# Substitutions at an antibody interface with a winged helix-turn-helix protein

The target was a winged helix-turn-helix DNA-binding domain containing protein.

Target sequence: MVGPGLTPTDTANVLFQAWTRPFAIQSDFARLNAAVIAMAASDGLITTRLAAGLYGRRWLITPTGLRRLYVLWAEHGGQPETIEEPSDAE

Starting antibody Fv, with heavy (HC) and light (LC) chains each numbered sequentially: VH: EVQLQQSGTVLARPGASVKMSCEASGYGSLYHRIHWLKKRPGQGLEWIGTIIPIVDYTSYNQRFKGKAKLTAVTSTSTAYMELSSLTNEDSAVYYCTRHDLGIGYKDEFDYWGQGTTLTVSS VL: DIQMTQTTSSLSASLGDRVTISCRASQDIGNELTWYQQKPDGTVKLLIYYTSQLVSGVPSRFSGSGSGTDYSLTISNLEQEDVANYFCQQSDDDPYTFGGGTKLEIK

A model of the two together, with the target as the first chain:
């Protein structure tokens, strides 16, 4: 589901980041993508859960999230080759 | 059951290149992350990089950019690492590893190949 | 890079002992600390993730603790099968980095 101000590309980017490089809940990436993250977490696509009753500090993709990412790629494009490599200047 | 079978011991001369393999088996084995690690005697492990074969996504430790190149062939469920411009510093045991549940977990190395020994000598 | 230090490179203990292996990070890693066991035959097993979360199938005599920069693996009631190299790994920041290991022997 895509709400106002949320695009399939924005959602795919958040899901891909959670899959390849789990990102901190308190990070610039998270703040810039707050609406997408709220939707994705509510839909069970990403989680901070590490175990029963234990929650970490990073967003991780779930199996449901990964399936959704493939659907989004199939429907809207934005496959991995369109995602830039991290900067060398880390 | 997930198994990671690595290619055999390599003897190489300085300046050469070597390509080693990591064949994964088990359900869905190549859509998870495959990590490559370097182990020199008396030193801790070093992370070289990560590949997600099904989407051909790679990420490298900056110290290994230009030294290591990660590729994969999904039809054979095999990941590859090529090391170029070999020196004595490249002599090590190299491991490939895979997360059992790389989805919903952090990057834990929960399945390990047996290691490939590379010896670089003149 | 975050440096991970295990100052004890080898440790000898008796069957039934409690041993503690330390791992220190060069900066706060937010409990993103993993422990591995490498047996003498070379096989590696994940023991603990996120400082204290025991992986399914790992005996409960293994436990982890710590926070910030200081982390520990404790093995209680030491058994012969616990002879191994134990190393830590941080996953808080790229590149992932590892401790040098602590070899545990039974005397």
């Amino acid at each position: 589901m895509v709400g106002p101000g949320l695009t399939p590309t924005d959602t795919a980017n958040v899901l891909f980041q959670a899959w390849t490089r789990p990102f901190a809940i308190q990070s610039d990436f998270a703040r810039l993508n707050a609406a997408v993250i709220a939707m994705a977490a509510s839909d069970g696509l990403i989680t901070t859960r590490l175990a029963a009753g234990l929650y970490g500090r990073r967003w991780l993709i779930t199996p449901t999230g990964l399936r959704r990412l493939y659907v989004l790629w199939a429907e809207h494009g934005g496959q991995p080759e369109t995602i830039e490599e991290p900067s060398d200047a880390e | 059951e997930v198994q990671l079978q690595q290619s055999g011991t390599v003897l190489a001369r300085p300046g050469a290149s070597v390509k080693m393999s990591c064949e994964a088996s088990g359900y869905g084995s190549l859509y998870h992350r495959i990590h490559w690690l370097k182990k020199r005697p008396g030193q801790g492990l070093e992370w070289i990089g990560t590949i997600i074969p099904i989407v051909d996504y790679t990420s490298y430790n900056q110290r290994f950019k230009g030294k290591a190149k990660l590729t994969a062939v999904t039809s054979t469920s095999t990941a590859y690492m090529e090391l170029s411009s070999l020196t004595n510093e490249d002599s090590a045991v190299y491991y490939c590893t895979r997360h059992d549940l790389g989805i919903g977990y952090k990057d834990e190395f929960d399945y390990w190949g047996q290691g490939t020994t590379l010896t670089v000598s003149s | 890079d975050i440096q991970m230090t295990q100052t004890t490179s080898s440790l000898s203990a008796s069957l039934g002992d409690r041993v503690t292996i330390s791992c220190r990070a060069s900066q706060d890693i937010g409990n993103e600390l993993t422990w591995y066991q490498q047996k003498p035959d070379g096989t590696v097993k994940l023991l603990i993730y996120y400082t204290s979360q025991l992986v399914s199938g790992v005996p409960s005599r293994f436990s982890g603790s710590g926070s910030g920069t200081d982390y520990s693996l404790t093995i209680s009631n030491l058994e012969q099968e616990d002879v191994a190299n134990y190393f830590c790994q941080q996953s808080d920041d790229d590149p992932y980095t590892f401790g040098g290991g602590t070899k545990l022997e039974i005397k």

All structures and binding changes described here were predicted by computation rather than measured.

## 1. HC T58V/S59G/G104P

HC T58V/S59G/G104P was predicted to harm binding. HC Ser59 had hydrogen-bonded to target Arg21, HC Gly104 had grazed target Leu60 and Ile61, and HC Thr58 had no stable partner. The variant could not be placed reliably, and no single substitution could be blamed.

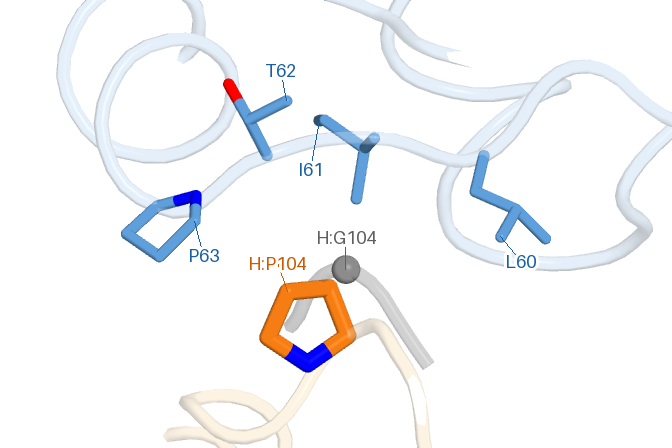
HC G104P, with the old residue in gray, the new in orange, and target Leu60, Ile61, Thr62 and Pro63 in blue. Throughout, dashed lines are the polar contacts of just the one model drawn; the text goes by what most predictions agree on, which may be fewer bonds.

## 2. HC I52P and LC D93Q/D94L

With HC I52P and LC D93Q/D94L, predicted affinity sank below that of the working design, still the starting antibody. HC Ile52 had rested against target Trp19 and Thr20, LC Asp93 had brushed target Arg58, and LC Asp94 had formed a salt bridge with target Arg21. The new contacts were too uncertain to interpret.

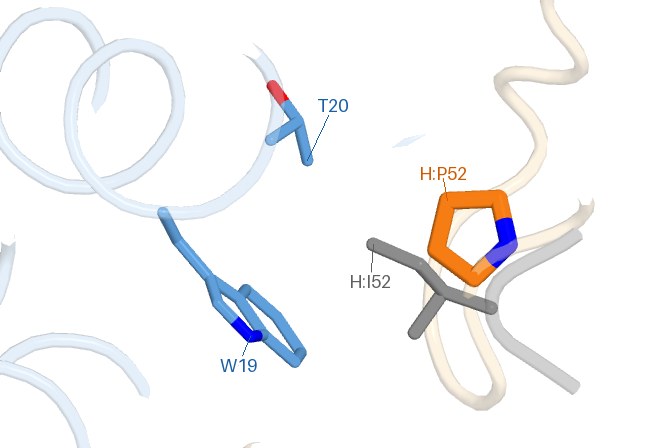
HC I52P beside target Trp19 and Thr20, with the variant overlaid on the earlier pose.

## 3. HC I54L

HC I54L made for an essentially unchanged binder in the prediction. In CDR-H2, isoleucine had only skimmed target Trp19 and Tyr70, whereas leucine settled against Tyr70. The pose shifted and HC Ile103 left target Pro63, so gain and loss may have cancelled. Isoleucine was retained.

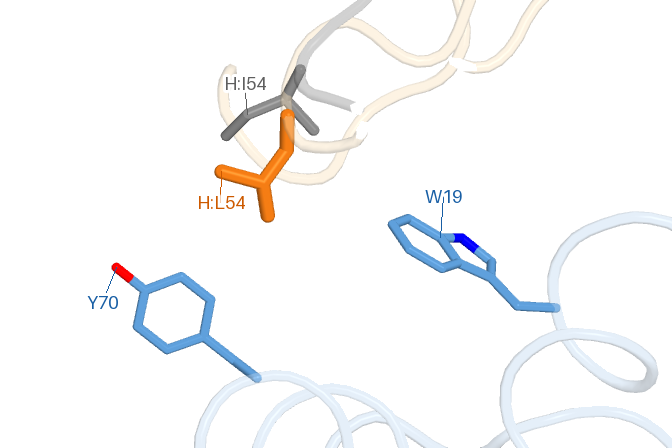
HC I54L with target Trp19 and Tyr70.

## 4. HC Y31H/G104R and LC Y50D

The computed effect of HC Y31H/G104R with LC Y50D was detrimental. Both original HC residues had touched the target only lightly, while LC Tyr50 had lain against target Leu50 and Leu54. A carboxylate would suit those leucines poorly, but the substitutions were not separated and no dependable structure emerged.

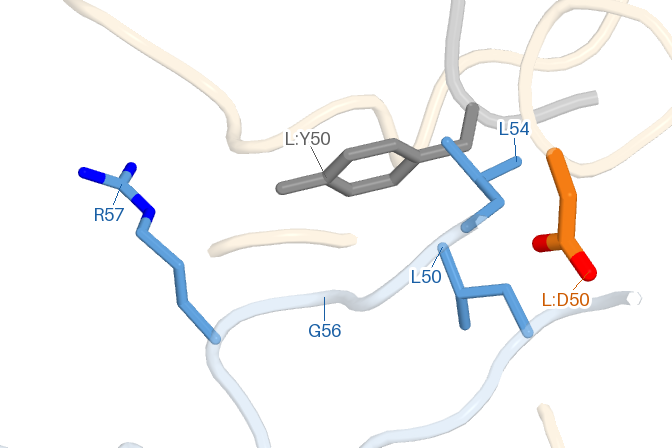
LC Y50D with target Leu50, Leu54, Gly56 and Arg57.

## 5. HC R33P

HC R33P impaired modelled binding. The CDR-H1 arginine had hydrogen-bonded to the backbone of target Trp19. Proline cannot donate such a bond and also restricts its own backbone. Either property could have mattered, since the variant had no reliable pose to inspect.

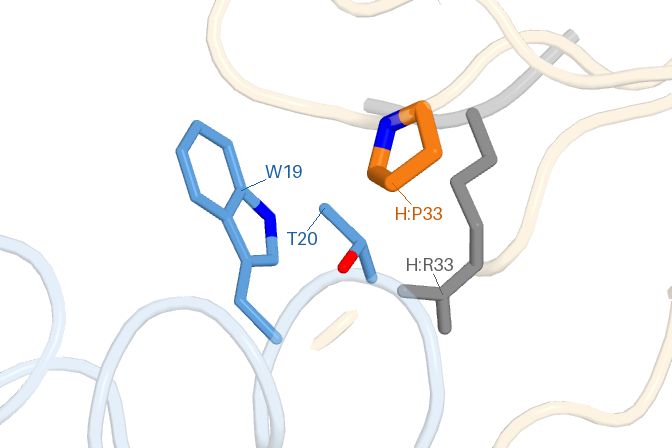
HC R33P with target Trp19 and Thr20.

## 6. HC I54L/G104D/K106P

For predicted binding, HC I54L/G104D/K106P was harmful. The original residues had made little or no contact. HC Leu54 now met target Tyr70, HC Asp104 paired with target Arg49 and lay against target Leu50, and HC Pro106 reached target Leu60. The pose shifted, adding contacts elsewhere but parting HC Ile103 from target Pro63. The added contacts did not explain the decline, although placing a charge beside a leucine may have been costly.

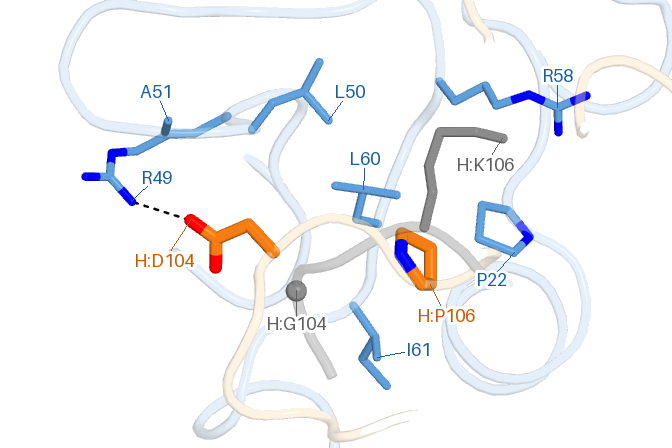
HC G104D/K106P with nearby target residues, including Arg49, Leu50 and Leu60.

## 7. LC D94G

The expected affinity of LC D94G stayed about level with the working design. Glycine gave up the salt bridge to target Arg21, and the shifted pose separated HC Ile103 from target Pro63. The ion pair apparently contributed little, as is common where water competes for the charges. The substitution was not kept.

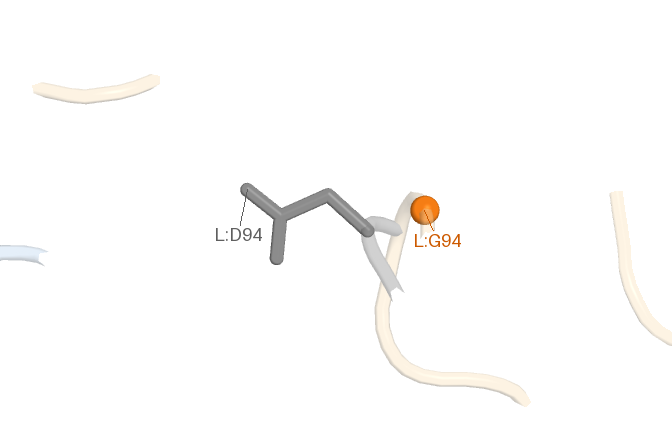
LC D94G, with the old binder overlaid on the new pose and no target residue near enough to draw.

## 8. HC G102F

HC G102F made for a far better predicted binder. Glycine had offered no lasting contact from this CDR-H3 position, whereas phenylalanine nestled against target Ile61, Thr62, Pro63 and Leu66. Burial of this largely nonpolar patch probably drove the gain.

As the pose adjusted, HC Tyr31 closed onto target Trp19, HC Ile103 left target Pro63, and LC Tyr49 lost its hydrogen bond to the backbone of target Leu50. This became the working design.

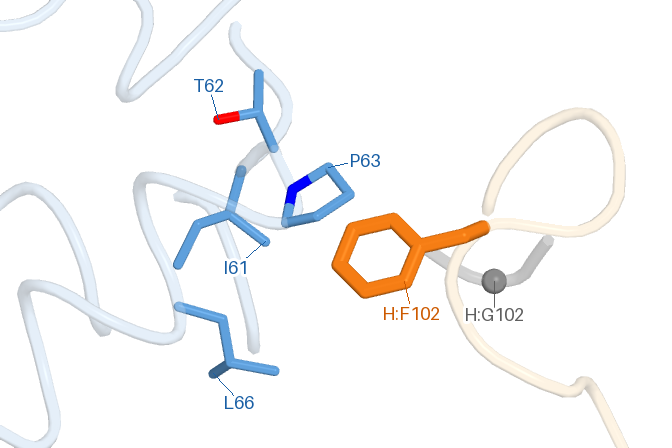
HC G102F with target Ile61, Thr62, Pro63 and Leu66.

## 9. HC Y31I

The modelled effect of HC Y31I was neutral. Tyrosine had contacted target Trp19, Leu66 and Tyr70. Isoleucine lost Tyr70 but kept the others and added a backbone hydrogen bond to Trp19, suggesting that an aliphatic side chain could serve about as well here. Tyrosine stayed in the working design.

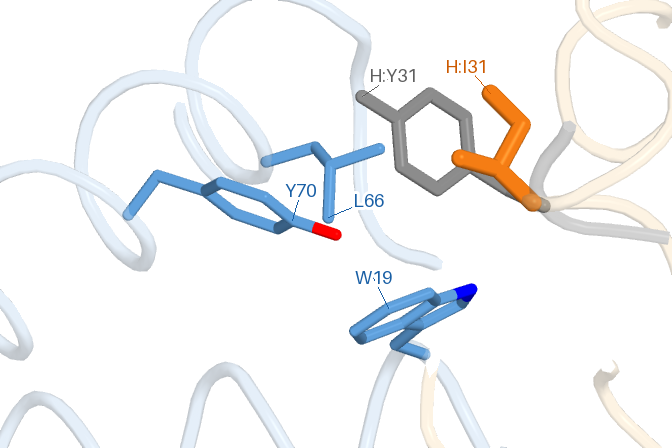
HC Y31I with target Trp19, Leu66 and Tyr70.

## 10. LC Y50L

LC Y50L severely impaired predicted binding. The CDR-L2 tyrosine had spanned target Leu50, Leu54 and Gly56, while leucine reached only target Leu50. Packing was also lost between HC Tyr31 and target Trp19, and between LC Glu32 and target Arg58, although LC Asp92 gained a salt bridge to target Arg57. The site seemed to need a broad ring as well as hydrophobicity.

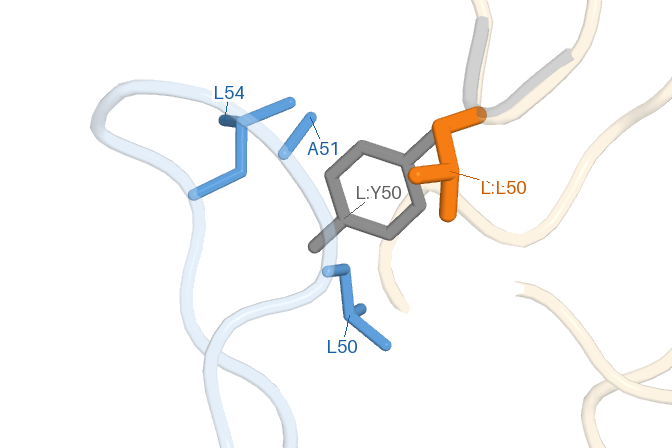
LC Y50L with target Leu50, Ala51 and Leu54, the old binder overlaid on the new pose.

## 11. HC D56K

HC D56K was computed to harm binding. The CDR-H2 aspartate had leaned on target Thr82. Lysine instead met target Ile83 and formed a salt bridge with target Glu85, while LC Asp92 paired with target Arg57. These contacts left the decline unexplained.

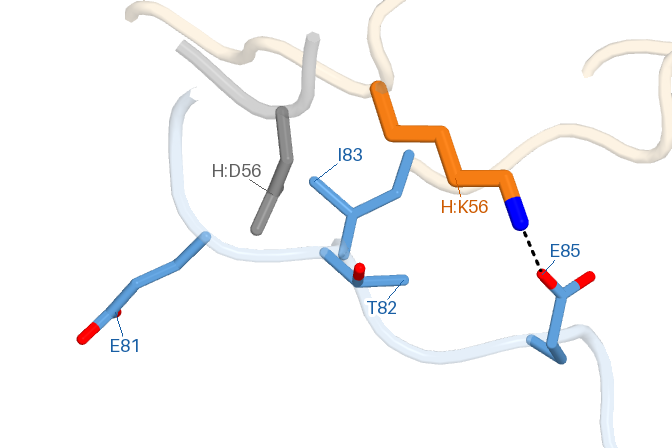
HC D56K with target Glu81, Thr82, Ile83 and Glu85.

## 12. HC V55Y

The predicted affinity of HC V55Y fell far below that of the working design. Like valine, tyrosine contacted target Trp19 and Trp73, but the pose moved and both HC Tyr31 and HC Ile54 lost their packing against Trp19. The larger ring probably wedged its neighbors away. The salt bridge from LC Asp92 to target Arg57 appeared again without rescuing the design.

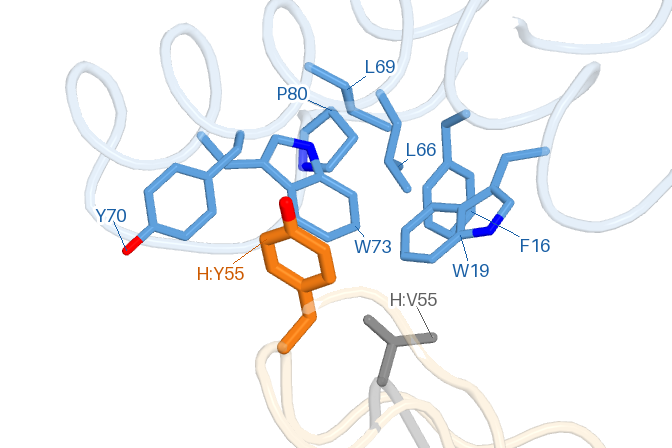
HC V55Y among target residues including Phe16, Trp19, Trp73 and Pro80.

## 13. LC D92I

LC D92I made for a worse binder in the model. The CDR-L3 aspartate had held target Arg58 through a salt bridge and a backbone hydrogen bond, whereas isoleucine found no stable partner. An acidic residue appeared better suited to this basic stretch.

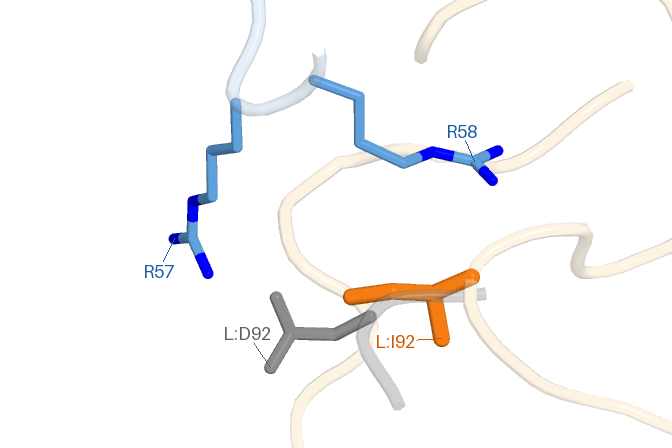
LC D92I with target Arg57 and Arg58.

## 14. HC Y31T

The predicted effect of HC Y31T was detrimental. Threonine kept tyrosine's contact with target Leu66 but lost Trp19 and Tyr70. Because isoleucine had given up Tyr70 without penalty, the loss of target Trp19 was the likelier cause.

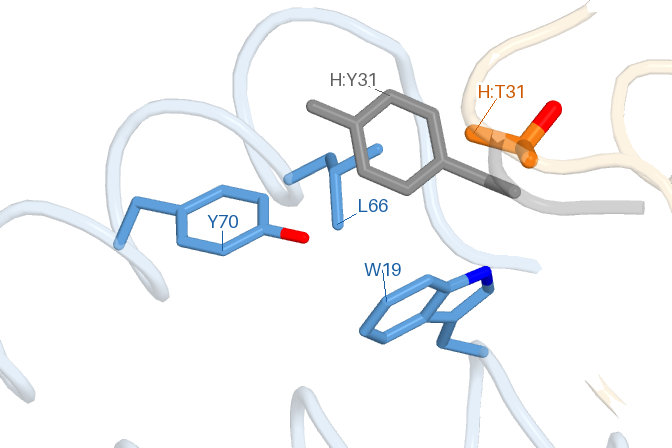
HC Y31T with target Trp19, Leu66 and Tyr70.

## 15. HC I103S

HC I103S improved computed binding. The isoleucine had lacked a steady partner since HC Phe102 arrived, and serine found none either. LC Asp92 gained the salt bridge to target Arg57, but poorer designs had done so too, leaving the contacts inconclusive. A small polar residue may have suited an unburied loop position better. The substitution was carried forward.

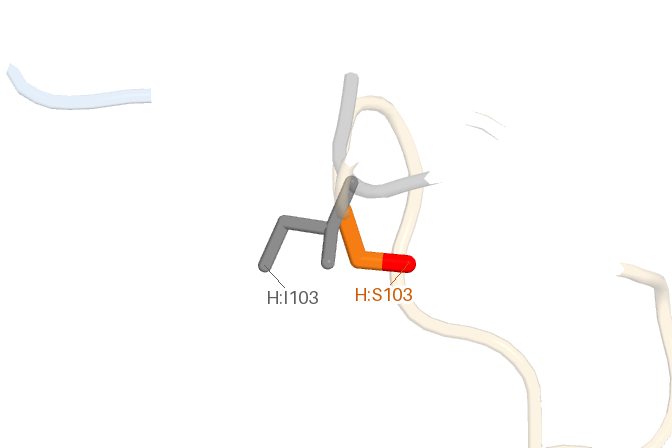
HC I103S, with no target residue near enough to draw.

## 16. HC L101P

For modelled binding, HC L101P was very harmful. Leucine had pressed against target Trp19, and proline made no lasting contact. HC Arg33 also lost its hydrogen bond to the backbone of target Thr20, and HC Val55 left target Phe16. Proline may have reshaped CDR-H3 and unsettled the cluster around the tryptophan.

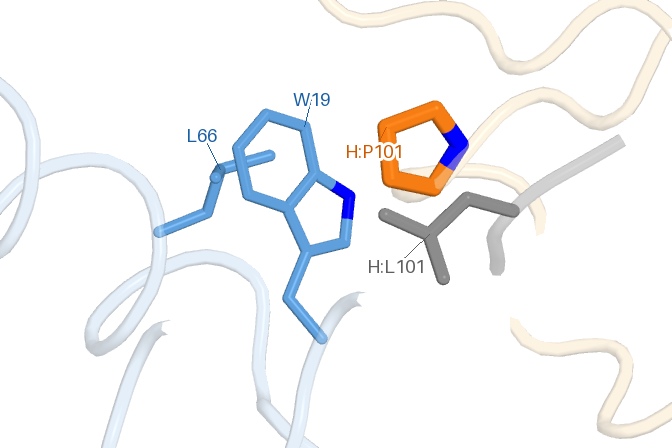
HC L101P with target Trp19 and Leu66.

## 17. HC Y57F/F102Y and LC Y50L

With HC Y57F/F102Y and LC Y50L, expected affinity dropped below that of the working design. HC Phe57 kept target Phe16 and Thr20 and added Arg21. HC Tyr102 hydrogen-bonded to the backbone of target Thr62 but surrendered Ile61 and Leu66. The LC leucine this time retained target Leu50 and Leu54.

Elsewhere, LC Asp92 lost its backbone hydrogen bond to target Arg58, and LC Asp94 its salt bridge to target Arg21. Since LC Y50L had been damaging alone, neither HC substitution could be judged separately.

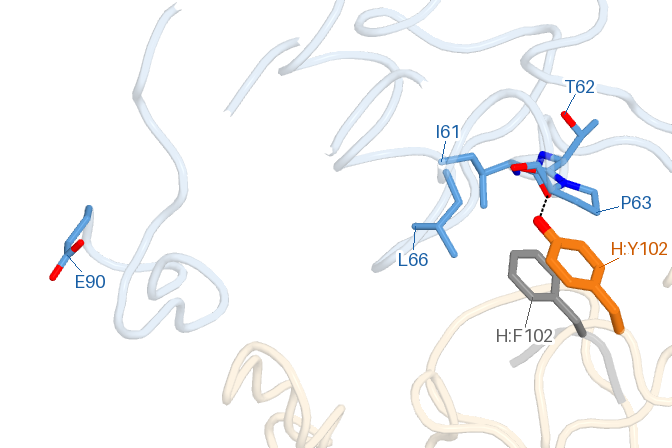
HC F102Y with target Ile61, Thr62, Pro63, Leu66 and Glu90.

## 18. HC K106P/D107F and LC G30Y

HC K106P/D107F with LC G30Y made for a better predicted binder. Neither HC position had held a stable contact. HC Pro106 now lay against target Leu50 and Leu60, and HC Phe107 against target Pro22, Arg58 and Leu60. LC Tyr30 rested on target Arg57, which glycine had merely grazed, while LC Asp92 lost its backbone hydrogen bond to target Arg58.

The added packing plausibly explained the gain, but the credit belonged to the set, especially as HC K106P had also featured in the poorer design 6. All three substitutions were kept.

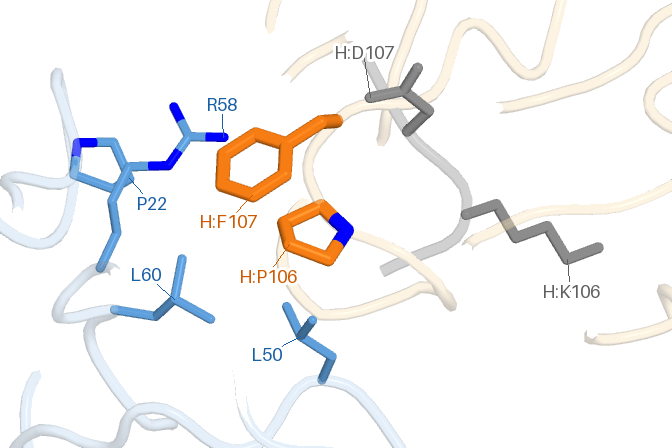
HC K106P/D107F with target Pro22, Leu50, Arg58 and Leu60.

## The resulting antibody

Design 18 was the best overall. It carried HC G102F/I103S/K106P/D107F and LC G30Y, had a confidently modelled interface, and was predicted to bind far better than the starting antibody.

Final sequence: VH: EVQLQQSGTVLARPGASVKMSCEASGYGSLYHRIHWLKKRPGQGLEWIGTIIPIVDYTSYNQRFKGKAKLTAVTSTSTAYMELSSLTNEDSAVYYCTRHDLFSGYPFEFDYWGQGTTLTVSS VL: DIQMTQTTSSLSASLGDRVTISCRASQDIYNELTWYQQKPDGTVKLLIYYTSQLVSGVPSRFSGSGSGTDYSLTISNLEQEDVANYFCQQSDDDPYTFGGGTKLEIK

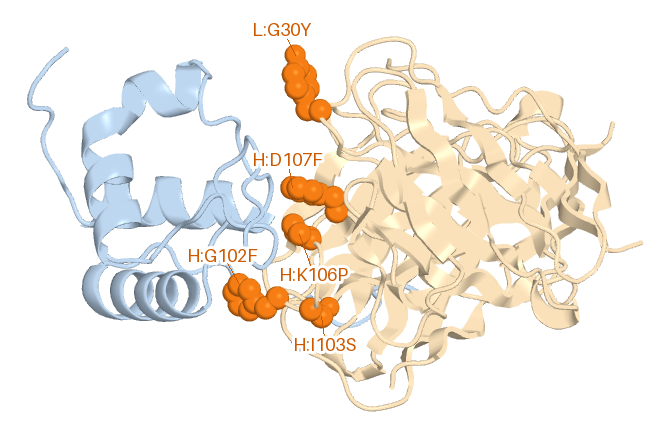
The final complex, with the target in pale blue, the binder in pale orange and the substituted side chains as orange spheres.

## What the predictions favored

The predictions favored well-fitted nonpolar packing. Around target Trp19, this meant leucine at HC 101, compact valine at HC 55, and tyrosine or isoleucine at HC 31, with HC Arg33 bonding to the target backbone. The patch from target Ile61 to Leu66 favored phenylalanine at HC 102, beside a small polar residue at HC 103. Target Leu50 and Leu54 were best served by LC Tyr50, and target Arg57 and Arg58 by an acidic residue at LC 92. HC Pro106, HC Phe107 and LC Tyr30 were favored as a group.

The predictions disfavored proline at HC 33 or 101, a bulky ring at HC 55, threonine at HC 31, lysine at HC 56, and removal of the ring at LC 50 or the charge at LC 92. Salt bridges alone were a poor guide: the one from LC Asp94 was dispensable, and new ones often accompanied weaker predicted binding.